# Fitting a nanobody to 4a-hydroxytetrahydrobiopterin dehydratase

A surface that mixes oily and charged side chains poses a chemical problem. Covering the oily groups releases water and favors association, but covering a charge is costly unless a partner replaces the water it loses. Our site, on a 4a-hydroxytetrahydrobiopterin dehydratase from Gammaproteobacteria, is such a surface, with leucines and a tryptophan on helices among several lysines.

The target sequence: MSKLNDDLSKKKCQPCEGGLDPMTYDEAKHLLSKLSNGWILSQDGKKIYKDYKTKNYYEITSLINLVIWLSNKEDHHPEINFSYNTARITYFTYAINGLSENDFICASKIDLATKI

The starting binder, a 125-residue nanobody: DVQLVESGGGLVQPGGSLRLSCAASGRTSGIFAMGWFRQAPGKAREFVVAILMFGITKDAVSLEGRFTISRDNAKNTVYLQINSLRPEDTAVYYCASGDDIDGLELGDPDYYDYWGQGTLVTVSS

Modelled complex:
């Protein structure tokens, strides 16, 4: 636990090597509590996701492009599903078949950019 | 390096409107956010409104939605529409850009890496 900053959005994603254990369900719930309302931990504890609804296609594509930009910058990639004015962003760390801190870091950065 | 040039300032009547422009040039592909700040004589620089590279905007709550930012990507230009102008809106208006999401603080001048020279808006009393 960092003594200097409890804010996930200020952290940088780190490479996640295979063979490491994913977060436990309790660890994931703790980090989930630091995210904005609407992020949901899947029942099996392996994914987090959030659904978005916007006024129009311009706003949804703006969100999607932000998420793509962030994914390239952090080198950590979500599943993105979207249509005219809805989207679901899902984080999962494939290398460990579950959740890593990176999933929550990226989610928190989306929260930061969308609350502004 | 990024260069920012503001234009469109001038003298306006109370209740009027004005549109400011900020043209960006140089290494514009790295810009994540652009914002507008203002500074009245003898006062601290104040956040007005900002836009993220993909259209998400944030404005200062105290300004009651009278300030609207928009972007023309083809021209690498952001605009500030100022409506219902009041004498207290008299200030030099600055455009600024930042290149990083990490630790994003749109209202903090220290977040922004590049600044324009400013354009003066005067609202007659």
């Amino acid at each position: 636990m960092s003594k200097l900053n409890d804010d996930l959005s200020k952290k940088k994603c780190q490479p996640c090597e295979g063979g490491l254990d994913p977060m436990t369900y309790d660890e994931a719930k703790h980090l989930l509590s630091k995210l904005s309302n609407g992020w949901i931990l899947s029942q099996d504890g392996k994914k987090i996701y959030k659904d978005y609804k916007t006024k129009n296609y311009y706003e949804i594509t703006s969100l999607i492009n932000l998420v793509i930009w962030l994914s390239n910058k952090e080198d950590h990639h979500p599943e993105i599903n979207f249509s005219y004015n809805t989207a679901r962003i899902t984080y999962f760390t494939y290398a460990i078949n579950g959740l890593s801190e990176n999933d929550f870091i990226c989610a928190s950065k989306i929260d930061l950019a969308t609350k502004i | 390096d990024v260069q920012l040039v503001e234009s469109g300032g001038g003298l306006v009547q109370p209740g009027g409107s004005l549109r400011l422009s900020c043209a960006a040039s140089g290494r514009t592909s790295g810009i994540f956010a652009m914002g507008w700040f203002r500074q009245a004589p003898g006062k601290a620089r104040e956040f007005v409104v900002a836009i993220l590279m993909f259209g998400i905007t944030k404005d200062a709550v105290s300004l009651e939605g009278r300030f609207t930012i928009s972007r023309d990507n083809a021209k690498n230009t952001v605009y500030l529409q100022i409506n219902s102008l009041r004498p207290e809106d008299t200030a030099v208006y600055y455009c600024a850009s930042g290149d990083d999401i990490d630790g994003l603080e749109l209202g903090d001048p220290d977040y922004y890496d590049y600044w324009g020279q400013g354009t003066l808006v005067t609202v007659s009393s």

Nothing here is measured at the bench: all structures and effects on binding are computed. Each mutant is compared with the parent sequence, meaning the best design so far. Residues are numbered consecutively along each chain, without an antibody numbering scheme.

## The CDR loops

The starting binder has no reliable modelled position on the target, so its residues have no assignable contacts. The first mutation, G30S, adds a small polar side chain to CDR1. The predicted call is that binding is flat. The placement remains uncertain, and G30 stays.

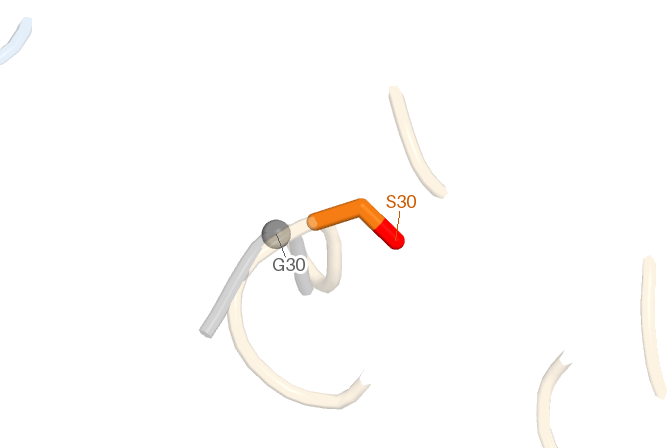
G30S, with no target residue near enough to draw; close-ups show old side chains in gray, new ones in orange and target residues in blue. Dashes in these pictures mark polar contacts in a single prediction; the text counts only contacts that most of the models share.

The next mutant combines G55A and K58E in CDR2, adding a methyl group and reversing a charge. It is predicted to bind more weakly than the parent sequence. With no dependable pose, we cannot identify a cause or divide the blame.

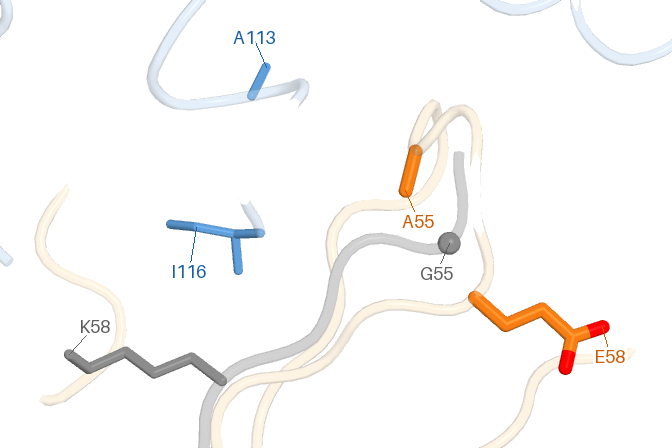
G55A and K58E near target A113 and I116, with the old binder overlaid on the new pose.

G103S gives a CDR3 glycine a side chain. This sequence is modelled to bind more loosely. Serine permits fewer backbone shapes than glycine, which may matter, but the complex is still too uncertain to tell.

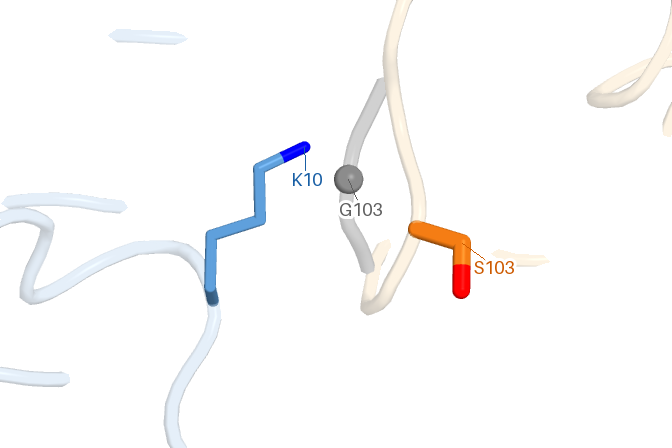
G103S beside target K10.

Also in CDR3, E105D shortens an acid and Y112W enlarges an aromatic ring. Incorporating both is expected to boost affinity, and this mutant becomes the parent sequence. The binder now has a pose we can read, yet neither its D105 nor its W112 touches the target consistently. The pair may act through the shape of the loop, and neither mutation can be credited alone.

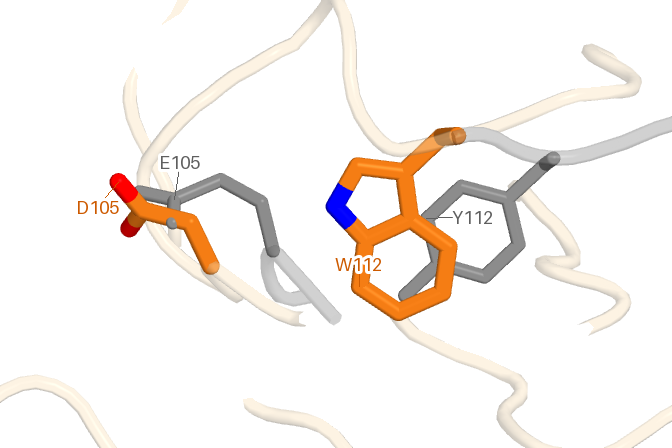
E105D and Y112W, with no target residue near enough to draw.

## CDR3 and the target's lysines

Binder D102 forms a salt bridge with target K109 while lying near the like charge of target E74. Its neighbor G103 just grazes target S9. For D102Y with G103L, the prediction is that binding is sharply down, and no credible pose remains. Losing the charge and crowding the loop are both plausible causes.

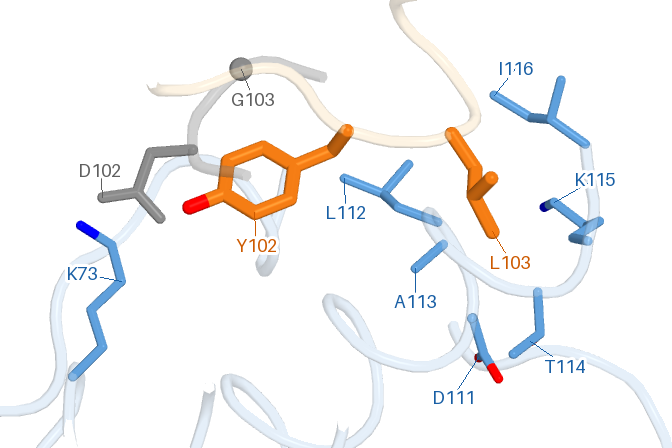
D102Y and G103L overlaid on the earlier pose, with target K73 and D111 through I116.

D110G removes another CDR3 acid, one with no persistent target contact. This mutant is predicted to bind on par with the parent sequence. The glycine makes no lasting contact either, suggesting that this charge contributes little. The parent keeps D110.

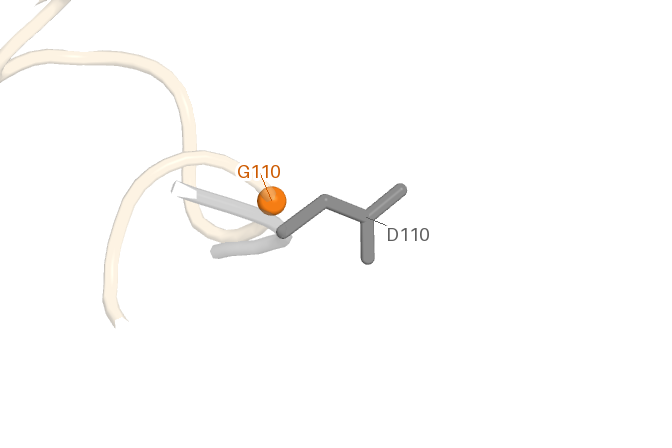
D110G, with no target residue near enough to draw.

D100Y and D102L replace the binder acids that pair with target K73 and K109, respectively. The resulting sequence is modelled to bind far more loosely and has no trustworthy placement. Neither tyrosine nor leucine can form a salt bridge, a likely reason, although this double mutant cannot reveal the separate worth of D100.

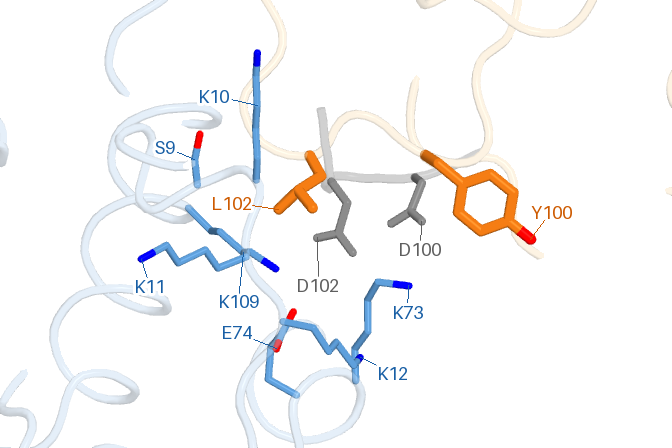
D100Y and D102L overlaid on the earlier pose, with target K12, K73, E74 and K109.

## The helical face and its charged rim

In CDR2, F54 rests against target N65, L66 and W69, and its backbone hydrogen-bonds to target S62. Incorporating F54R is expected to reduce affinity greatly, and the pose becomes unreliable. Arginine still has the backbone groups for that hydrogen bond, so the likelier problem is putting a charge where a ring covered a largely nonpolar patch.

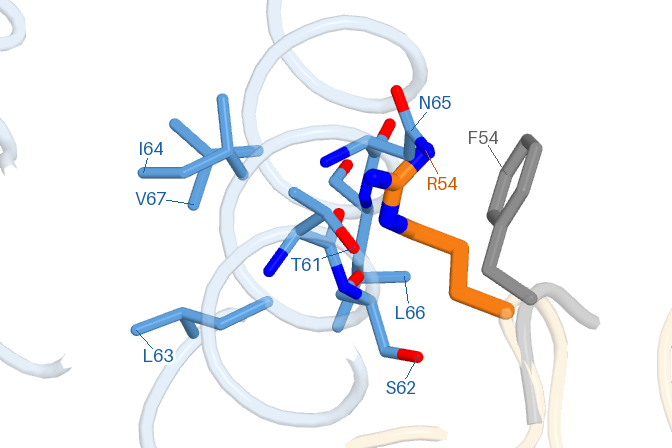
F54R overlaid on the earlier pose, with target T61 through V67.

D102Q trades the binder acid between target K109 and E74 for a neutral amide. The computed call is that binding is far down, with no settled pose. This mutation isolates position 102: a side chain that can still hydrogen-bond is not enough. The salt bridge apparently outweighs any repulsion from E74.

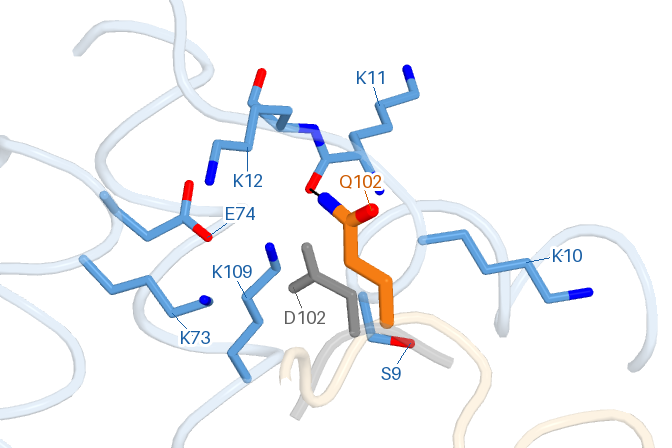
D102Q with target K12, K73, E74 and K109.

I56M puts a longer, unbranched side chain where the CDR2 isoleucine leans on target L66. The mutant is expected to match the parent sequence in affinity. Methionine keeps that contact and also reaches target S62 and T114, so touching more residues need not bring a gain. I56 stays.

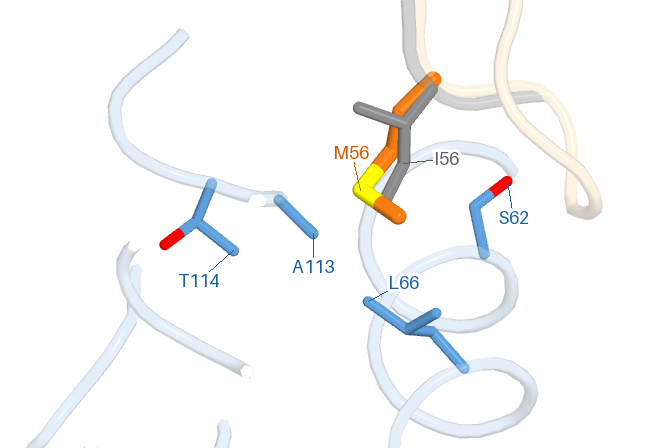
I56M with target S62, L66, A113 and T114.

## The target's C-terminal end

Binder L52 sits against target A113. Nearby in CDR2, K58 lies along target T114, K115 and I116 and hydrogen-bonds to the T114 backbone. The sequence containing L52E and K58H is predicted to bind much more loosely, and its position is no longer well defined. A carboxylate is a poor partner for alanine's methyl group, and histidine lacks lysine's reach, so either could be responsible.

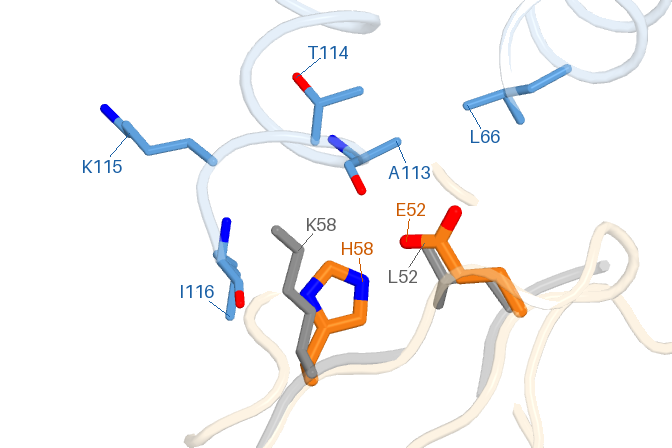
L52E and K58H overlaid on the earlier pose, with target L66 and A113 through I116.

L104V shortens the CDR3 side chain that meets target L112. Incorporating it is expected to cut affinity steeply, and the model finds no convincing pose. Valine is still hydrophobic, which points to shape: it branches next to the backbone and may not extend far enough.

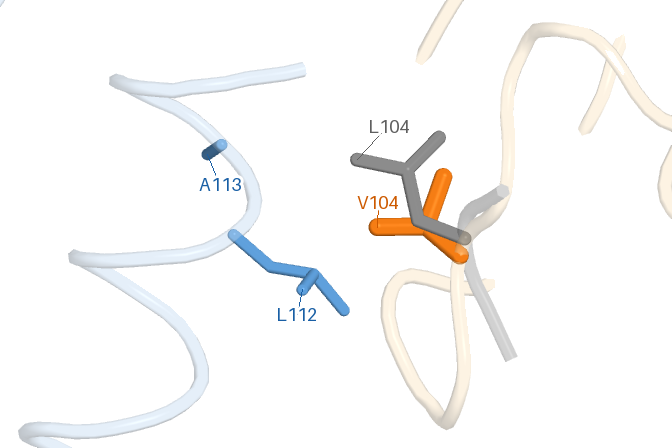
L104V with target L112 and A113.

K58Q neutralizes the binder lysine that runs along the target's last residues and bonds to the T114 backbone. Here the prediction is that binding is up, and Q58 joins the parent sequence. The glutamine hydrogen-bonds to the backbone of target L112, A113 and K115 and still rests against K115.

An amide can both donate and accept hydrogen bonds, which probably suits the exposed backbone where a helix ends. Removing a positive charge near target K115 may also help. The earlier glutamate and histidine at this position came with other mutations, so they are not clean comparisons.

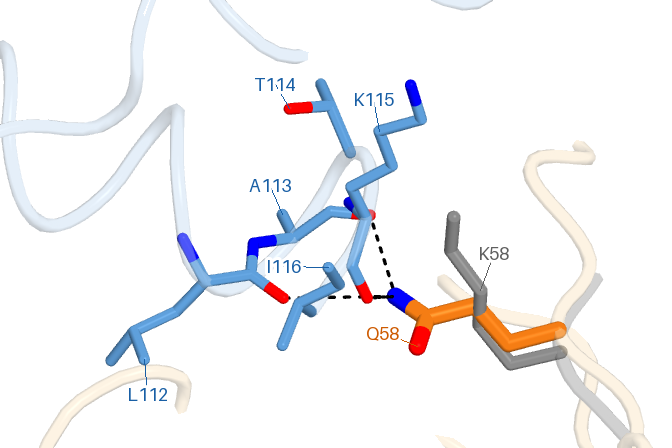
K58Q with target L112 through I116.

## Where CDR2 and CDR3 meet the helices

Binder I101 nestles among target W69, L70, K73 and K109. Its isomer, introduced by I101L, is predicted to give weaker binding than the parent sequence. Leucine keeps W69 and K109, leaves L70 and K73, and picks up A113. Since size is unchanged, the position of the branch probably affects the fit.

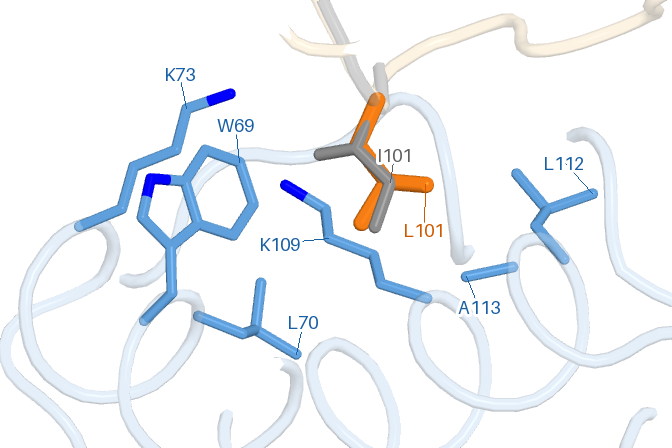
I101L with target W69, L70, K73, K109 and A113.

I101V trims that same isoleucine, while L104D places an acid where the binder touches target L112. The sequence containing both is computed to bind far more loosely, with no secure pose. Both mutations remove nonpolar surface. Given the result for L104V, the short, charged aspartate could be enough to explain this, leaving the effect of I101V unknown.

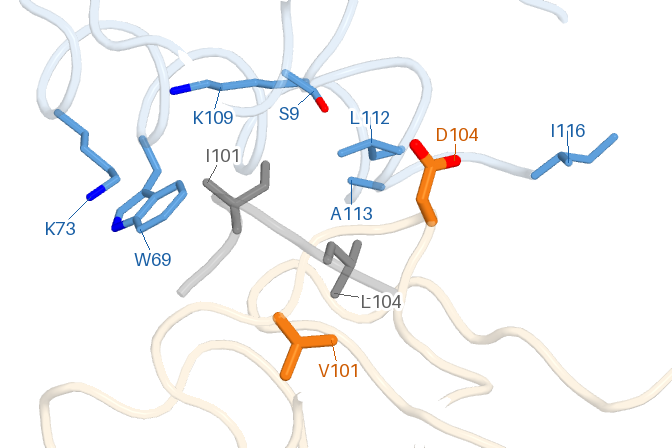
I101V and L104D overlaid on the earlier pose, with target W69, K73, K109 and L112.

L52R changes the binder leucine against target A113, this time with no accompanying mutation. It is expected to reduce affinity severely, and the binder cannot be placed with confidence. Together with the mutant containing L52E, this suggests that the spot is ill suited to a charge of either sign.

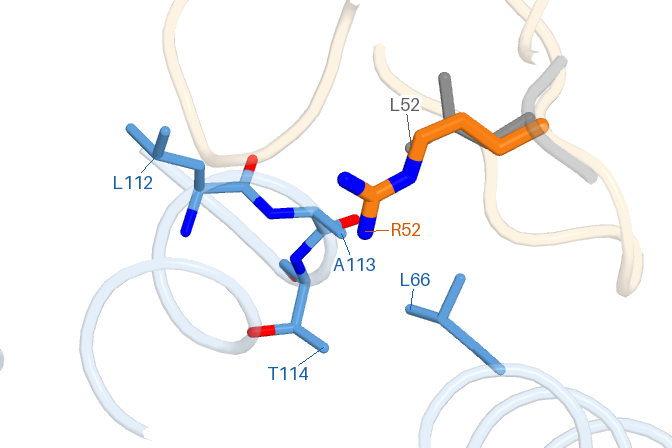
L52R overlaid on the earlier pose, with target L66, L112, A113 and T114.

In the current parent, binder D102 bridges to target K12 as well as K109, still close to E74. For D102G, the modelled call is that binding is steeply down, and the pose dissolves into uncertainty. Glycine cannot be too bulky, so the missing carboxylate is the simplest explanation shared by all the replacements here.

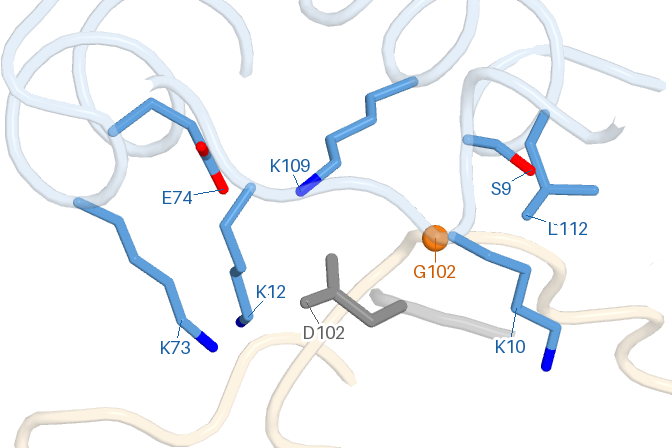
D102G with target K12, K73, E74 and K109.

L104M offers target L112 a longer, more flexible partner than the binder's leucine. This mutant is expected to bind more strongly than the parent sequence, and it is adopted. Methionine meets the same L112, while binder I101 loses touch with target L70, so the contacts alone do not explain the gain. A long nonpolar chain may settle better against L112, consistent with the poor showing of the shorter valine and aspartate.

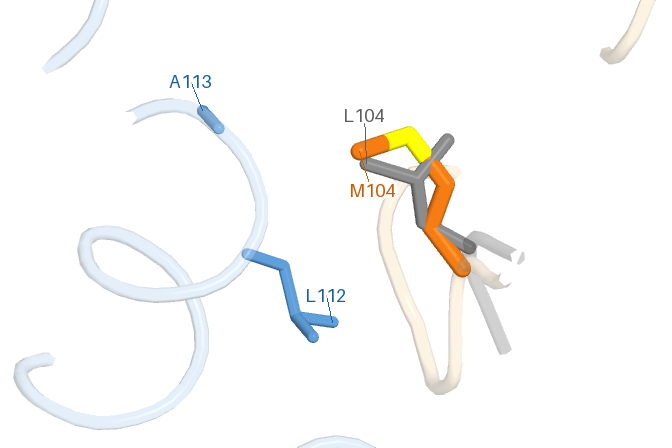
L104M with target L112 and A113.

## The whole interface

The best design overall carries K58Q, L104M, E105D and Y112W. It is predicted to bind far better than the starting nanobody, though its modelled interface is only moderately certain.

Its sequence: DVQLVESGGGLVQPGGSLRLSCAASGRTSGIFAMGWFRQAPGKAREFVVAILMFGITQDAVSLEGRFTISRDNAKNTVYLQINSLRPEDTAVYYCASGDDIDGMDLGDPDYWDYWGQGTLVTVSS

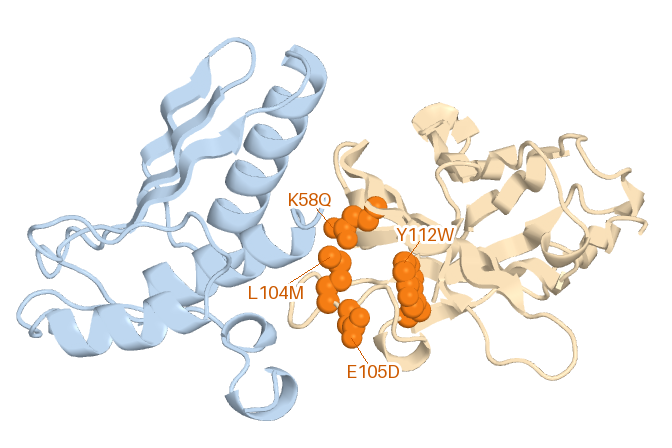
The final complex, with the target in pale blue, the binder in pale orange and side chains that differ from the start as orange spheres.

The predictions favor a hydrophobic center of the right shape. Binder F54 covers target N65, L66 and W69, supported by binder F32 and M53, whose roles are untested. Position 56 takes isoleucine or methionine about equally well. Leucine suits position 52 against target A113, isoleucine is preferred to leucine at 101 against target W69 and K109, and methionine is the best residue tried at 104 against target L112.

Around that center, they favor matched polar groups. Binder D102 pairs with target K12, K73 and K109 in the final model, and D100 also pairs with K73. Glutamine at 58 bonds to the backbone of target L112 and A113, while binder G103 makes a backbone-to-backbone hydrogen bond with target S9. Binder D105 and W112 are worth keeping together despite their lack of steady contact.

The changes to avoid, on these predictions, are charges at binder positions 52 and 54, short side chains at 104, added bulk at 103 and, most consistently, loss of the negative charge at 102.